# Designing a nanobody against the ATP synthase epsilon chain

The target is the epsilon chain of ATP synthase from Clostridia, or possibly one domain of it. Its binding site is mostly β-strand, where the hydrophobic L10, V43, F69, V78 and M80 lie among polar residues such as H6, S8, T71 and E76. Loops contribute P12, P41, D75 and Q82.

Target sequence: MGKLFHLSVLTPEHEFYSGEVDMLDMSASDGRLCVLADHAPTVVGLTEGEMSFRDSRGVLRWAAASDGFMTVTQDETVVMLQSAEWPEDIDRVRAERSERAAREALLQQQDRQSYLMNQAMLLRAMTRLRVSQHHRVNQ

Starting nanobody (VHH): QVQLQESGGGLVQPGGSLRLSCAASGSVISDSNVGWYRQAPGKQREPVAISNFLGGTDYAEPVKGRFTISRDNAQNKVYLQMNSLKPEDTAVYYCWLYDIRGRSSSWGQGTQVTVSS

Structure prediction before any mutation:
Amino acid sequence: MGKLFHLSVLTPEHEFYSGEVDMLDMSASDGRLCVLADHAPTVVGLTEGEMSFRDSRGVLRWAAASDGFMTVTQDETVVMLQSAEWPEDIDRVRAERSERAAREALLQQQDRQSYLMNQAMLLRAMTRLRVSQHHRVNQ
Amino acid sequence: QVQLQESGGGLVQPGGSLRLSCAASGSVISDSNVGWYRQAPGKQREPVAISNFLGGTDYAEPVKGRFTISRDNAQNKVYLQMNSLKPEDTAVYYCWLYDIRGRSSSWGQGTQVTVSS
Repeated sequence: MGKLFHLSVLTPEHEFYSGEVDMLDMSASDGRLCVLADHAPTVVGLTEGEMSFRDSRGVLRWAAASDGFMTVTQDETVVMLQSAEWPEDIDRVRAERSERAAREALLQQQDRQSYLMNQAMLLRAMTRLRVSQHHRVNQ
Repeated sequence: QVQLQESGGGLVQPGGSLRLSCAASGSVISDSNVGWYRQAPGKQREPVAISNFLGGTDYAEPVKGRFTISRDNAQNKVYLQMNSLKPEDTAVYYCWLYDIRGRSSSWGQGTQVTVSS
């Protein structure tokens, strides 16, 4: 268990998570970003992807995270997202349907705006599917 | 309790500019992360700009280079300068504050920005 820092994950609807963690892993525009205690202060733009963190009990937690911002200081990290979902809250059937639809649309796209929109939809669907795999059936 | 009051919204033509203002009370913005979200009709509220209490800033990709967040710590106000406005910028804009010491967030009531010819 590494040194703890406080993590607050916020959406416009509610506080998604608040607690002490020893690591946070997020998707940023240039790849994965891992935050530990004493990370240098920064503001980072976040992209759609898996979020994971280890809480003070040593439990690794996963969520699907949207675009947003993250601000890091020595003892505190605040993540501001458009949306976030726990594995158990993800509708896997809808996500599979969305993935298939986005893949089909990408095969047909001829203009840049439609292509970028469908790439974003595919990324979201795949993220939701990967995160949903952390849901325990007996939980 | 923290209260946020936005102003400066309105109707503007494409290519125009607006400056939004957010007056905060009940919290000191120099000790807070502040920012702006927006909600277009039929869409979820999305982040637009952030200014953390250490001076860092960042922007959502659609607004980079056109919008500038700033603060006046002496007047306890946050601003969003919006230039080169486009119809897709039409939304209700919400001021947001996260109080670092209290670990709590607060929202303004929103101000309407409409970009239409």

All structures and binding outcomes here are computational estimates, and none has been measured. Numbering is sequential along each chain and follows no antibody scheme. Substitutions are always in the nanobody, and each design is built on and compared with the best design so far.

## Design 1: I50T

I50, in CDR2, packs against the target's F69, T71 and M80. What happens with threonine here?

Result: Computed binding goes down sharply, and no reliable pose emerges. The smaller, more polar side chain probably covers this largely hydrophobic patch poorly.

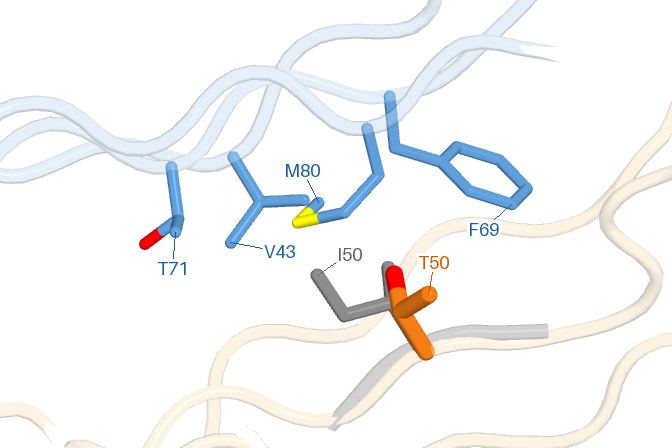
I50T overlaid on the earlier pose near target V43, F69, T71 and M80, with the old side chain gray, the new one orange and target residues blue. Each close-up shows one of several predicted models, with close polar atoms joined by dashes; a bond that most other predictions lack is treated as absent in the text.

## Design 2: N52R and G56Y

In CDR2, N52 rests on target V43 and hydrogen-bonds to T71, while G56 only grazes V43. How do arginine and tyrosine fare?

Result: Predicted affinity falls steeply, and the nanobody cannot be placed with confidence. Crowding near V43 or loss of the T71 bond could be responsible, though the two substitutions cannot be separated.

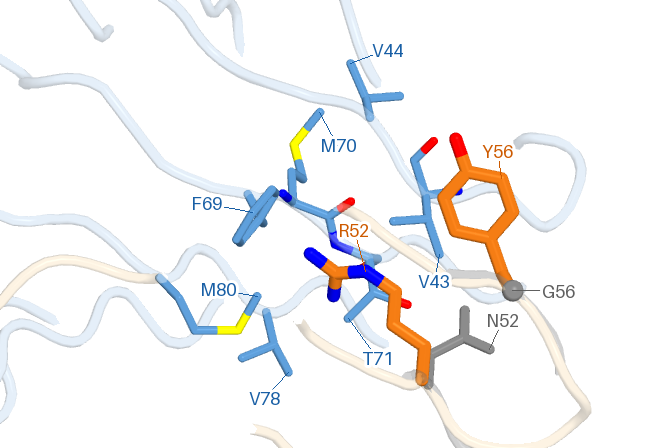
N52R and G56Y overlaid on the earlier pose, near target V43, F69 and T71.

## Design 3: N52M and Y98W

Y98, in CDR3, hydrogen-bonds to target S8 and E76 and packs on S8, L10 and V78. What if it becomes tryptophan while N52, the partner of target T71, becomes methionine?

Result: The modelled interaction gets much weaker, with no dependable pose. Methionine lacks asparagine's amide, and tryptophan is bulkier than tyrosine and lacks its hydroxyl, so either could disrupt the fit.

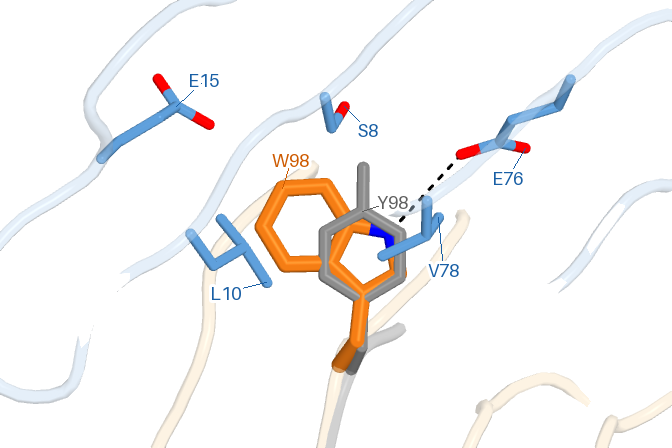
Y98W with target S8, L10, E15, E76 and V78.

## Design 4: N33W and N52Y

N33, in CDR1, lightly brushes target T71 and V78, and N52 contacts V43 and T71. What do aromatic rings at both positions do?

Result: This design comes out far behind in the prediction, and its pose is uncertain. The rings may be too large for the space around T71, but neither can be blamed individually.

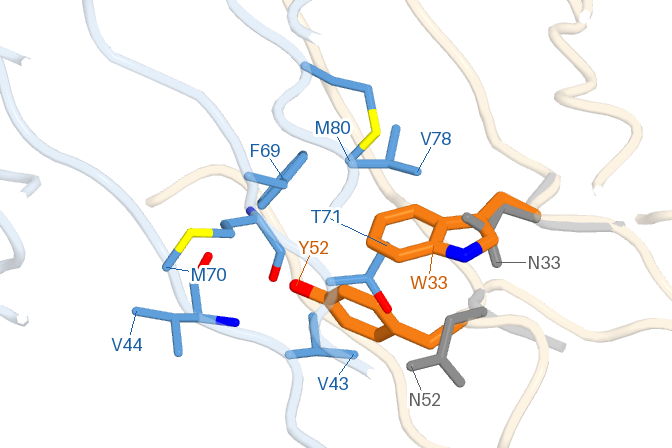
N33W and N52Y overlaid on the earlier pose, near target V43, T71 and V78.

## Design 5: D31G and F53K

D31, in CDR1, has no consistent target contact, and F53, in CDR2, leans on target T73. What follows from glycine and lysine?

Result: Predicted affinity rises greatly, and both substitutions are carried forward. K53 forms a salt bridge with target D75, while G31 makes no lasting contact. Both shift the nanobody's charge in the positive direction, which plausibly suits the acidic D75 and E76, although neither is tested alone.

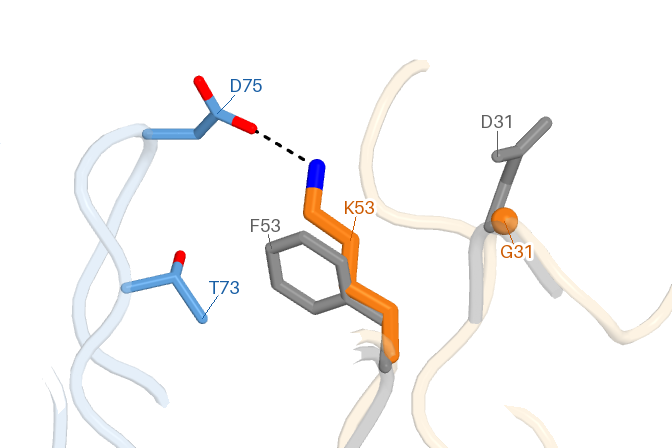
D31G and F53K, with target T73 and D75.

## Design 6: G56R and D58T

G56 barely reaches target V43. D58, also in CDR2, packs on F69 and hydrogen-bonds to the backbone of G45. How do arginine and threonine compare?

Result: Computed binding is essentially unchanged, so neither is kept. R56 packs on target P41 and V43 and bonds to the P41 backbone. T58 touches V43 and F69 but lacks the G45 bond, and Y98 loses its bond to E76. Gains and losses may cancel.

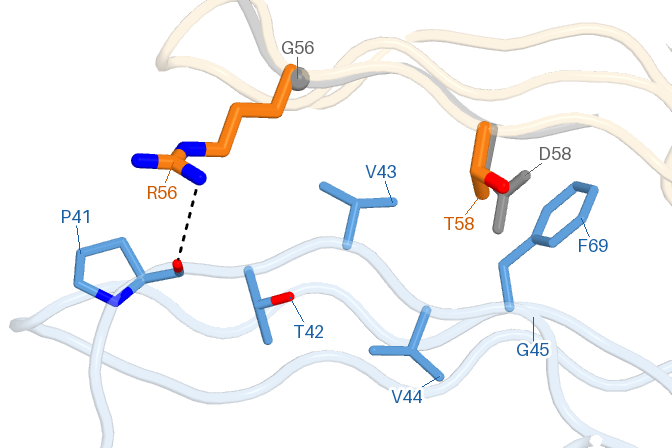
G56R and D58T, with target P41, V43, G45 and F69.

## Design 7: Y98D

Y98 lies against target L10, E76 and V78 and hydrogen-bonds to S8 and E76. What does aspartate do in its place?

Result: The substitution is expected to reduce affinity severely, and no trustworthy pose is found. Aspartate removes the ring that covers L10 and V78 and would put a negative charge near E76, both likely costs.

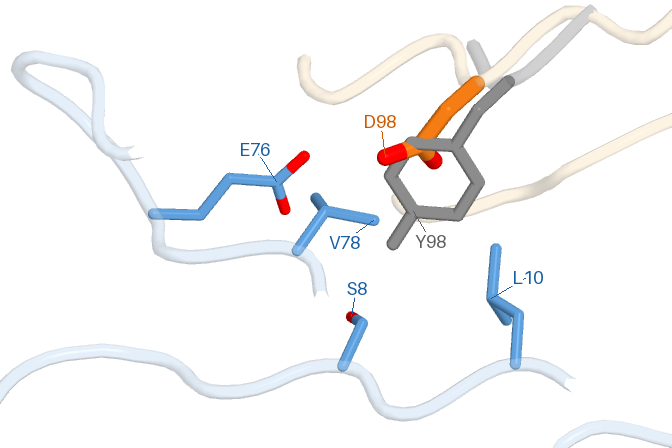
Y98D with target S8, L10, E76 and V78.

## Design 8: D58A and I100T

D58 contacts target F69 and the G45 backbone, while I100, in CDR3, packs against E76. What happens with alanine and threonine?

Result: The modelled interaction gets stronger, and this becomes the best design so far. A58 still touches F69 and T100 still touches E76. K53 gains packing on T73, while the bonds from position 58 to G45 and from Y98 to E76 disappear. Removing a charge beside F69 may help, as may a polar neighbour for E76, but their shares are unknown.

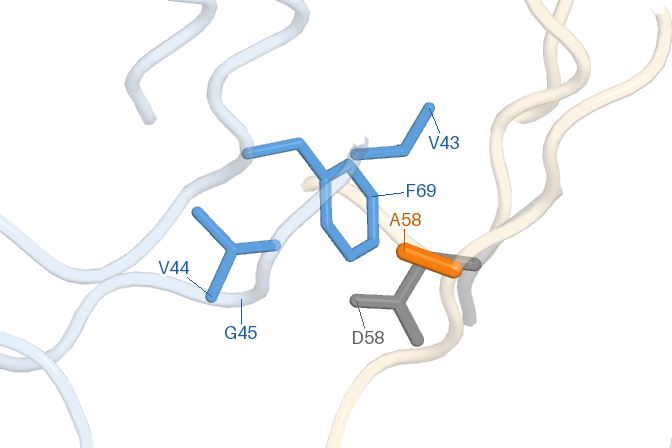
D58A with target V43, V44, G45 and F69.

## Design 9: I50P and L54P

I50 packs on target F69, T71 and M80, and L54 on T73. How does CDR2 respond to proline at both positions?

Result: Computed binding goes down a long way. P50 keeps F69 and M80 but loses T71, P54 hardly reaches T73, and K53 no longer packs there. The prolines probably distort the backbone as well as shortening these side chains' reach.

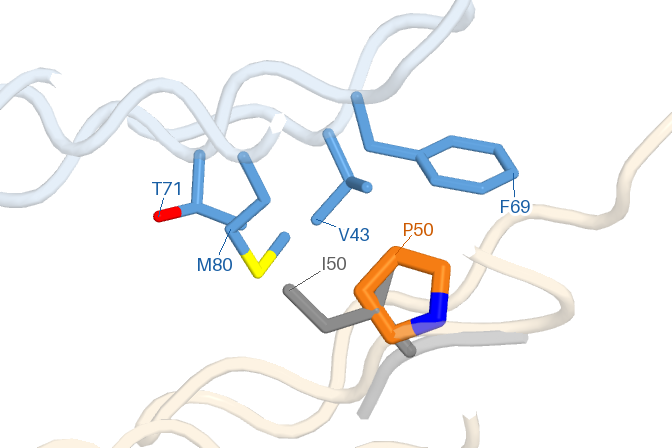
I50P with target V43, F69, T71 and M80.

## Design 10: S104P

S104, in CDR3, makes no regular contact with the target. What is the effect of proline?

Result: Predicted affinity falls markedly. P104 makes no steady contact either. Framework W107 gains a bond to the target's P12 backbone, but R103 loses its bond to H6, T100 leaves E76 and Q44 stops packing on Q82. Proline likely reshapes CDR3, showing how a residue can matter without touching the target.

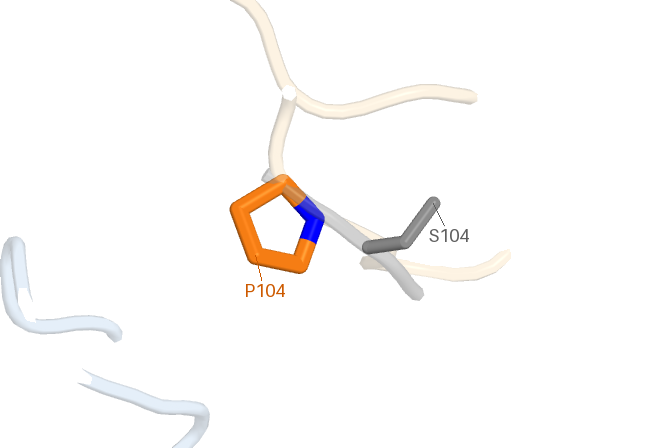
S104P, with the old binder overlaid on the new pose and no target residue close enough to draw.

## Design 11: T57S and A58I

In CDR2, T57 skims target V43 and A58 sits against F69. What do serine and isoleucine bring?

Result: The pair comes out behind in the prediction. S57 still only skims V43, while I58 packs on V43, V44 and F69. The added contacts do not explain the decline; isoleucine may fit awkwardly, or T57 may help support the loop.

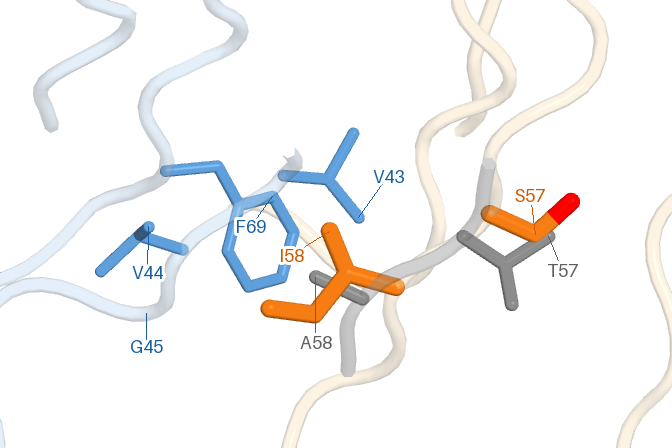
T57S and A58I, with target V43, V44, G45 and F69.

## Design 12: S105L

S105, in CDR3, makes only glancing contact with target L10. What changes with leucine?

Result: Computed binding goes up, and the substitution is kept. L105 packs on target L10 and M80. Framework Y37 gains packing on M80 and L81 and a bond to the L81 backbone, while I50 gives up M80. Leucine probably fills a hydrophobic space that serine leaves open.

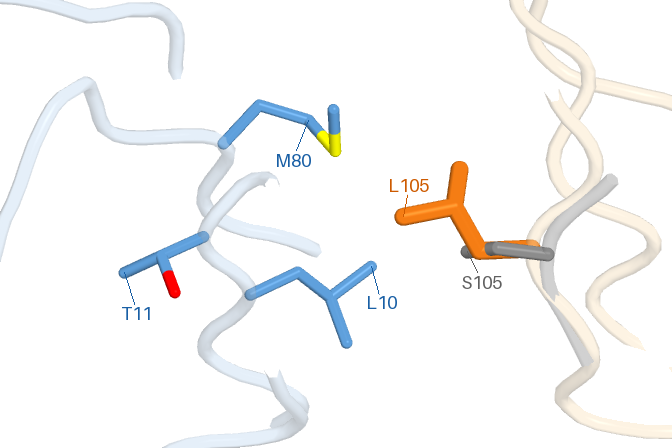
S105L with target L10, T11 and M80.

## Design 13: I50L and Y98K

I50 now packs on target F69 and T71, while Y98 bonds to S8 and covers L10 and V78. How do leucine and lysine fare?

Result: The modelled interaction gets far weaker. L50 adds V78 and M80 to its contacts. K98 leaves the tyrosine's partners, forming a salt bridge with E15 and a hydrogen bond to S18, and several framework contacts shift. The new bonds apparently cannot replace the ring, though I50L may contribute to the loss.

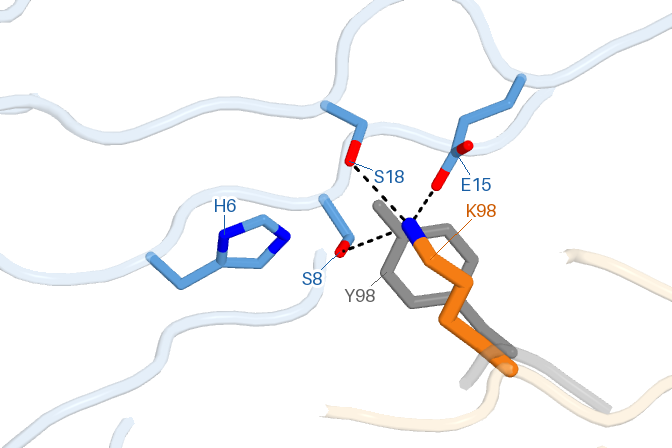
Y98K with target H6, S8, E15 and S18, the old binder overlaid on the new pose.

## Design 14: L54K and A58N

L54 rests on target P41 and T73, and A58 on F69. What follows from lysine and asparagine?

Result: Predicted affinity stays about level, and the pair is not adopted. K54 loses P41 and only brushes T73, while N58 keeps F69 and bonds to the V43 backbone. That bond may offset the lost packing.

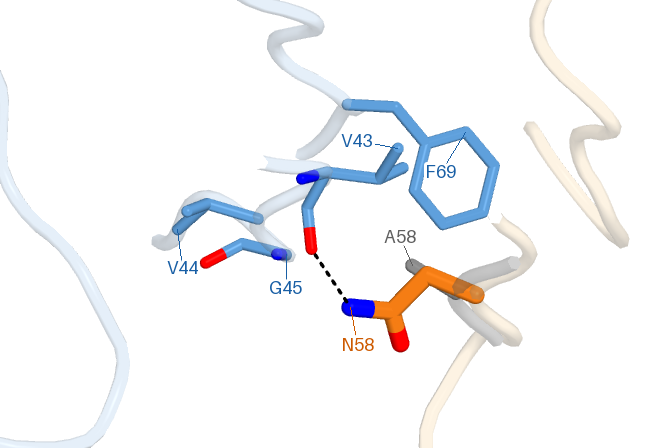
A58N with target V43, V44, G45 and F69.

## Design 15: Y98P

Y98 bonds to target S8 and packs on L10 and V78. What happens when it becomes proline?

Result: This design comes out far behind in the prediction. P98 scarcely touches L10 and loses S8 and V78, while T100 leaves E76 and R103 loses its bond to H6. Losing the tyrosine side chain and constraining the loop probably both contribute.

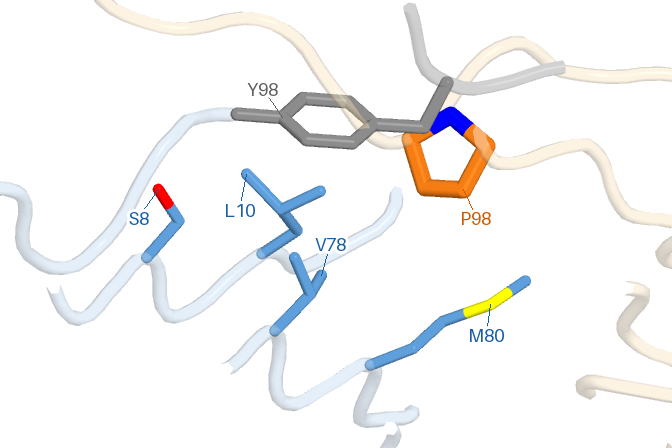
Y98P with target S8, L10, V78 and M80.

## The final design

Design 12 is the best overall, carrying D31G, F53K, D58A, I100T and S105L. Its interface is confidently modelled, and its predicted affinity is far above that of the start.

Final sequence: QVQLQESGGGLVQPGGSLRLSCAASGSVISGSNVGWYRQAPGKQREPVAISNKLGGTAYAEPVKGRFTISRDNAQNKVYLQMNSLKPEDTAVYYCWLYDTRGRSLSWGQGTQVTVSS

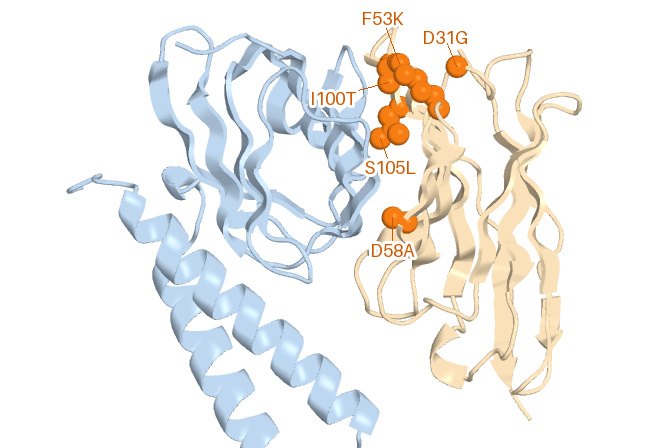
The final complex, with the target pale blue, the nanobody pale orange and side chains that differ from the start as orange spheres.

## What the predictions favor against this target

The predictions favor hydrophobic cover across the target's strands, with I50 on F69 and T71, W96 on M80, and L105 on L10 and M80. Tyrosine suits position 98, pairing a ring for L10 and V78 with a hydrogen bond to S8. The compact amide of N52 bonds to T71. Every design replacing it has much weaker computed binding, though each also carries another substitution.

At the acidic edge, positive or polar side chains are favored. In the final model, K53 forms its salt bridge with target E76 and T100 hydrogen-bonds to that same residue, while R103 bonds to H6 nearby. Position 58 appears to suit a modest, uncharged side chain beside F69. The framework completes the interface, with Y37, R45 and W107 on target P12, and Q44 and P47 on Q82.

The predictions argue against threonine at 50, bulky replacements at 52, replacing Y98, and proline at 98, at 104, or at 50 and 54 together. Extra contacts alone do not guarantee higher predicted affinity.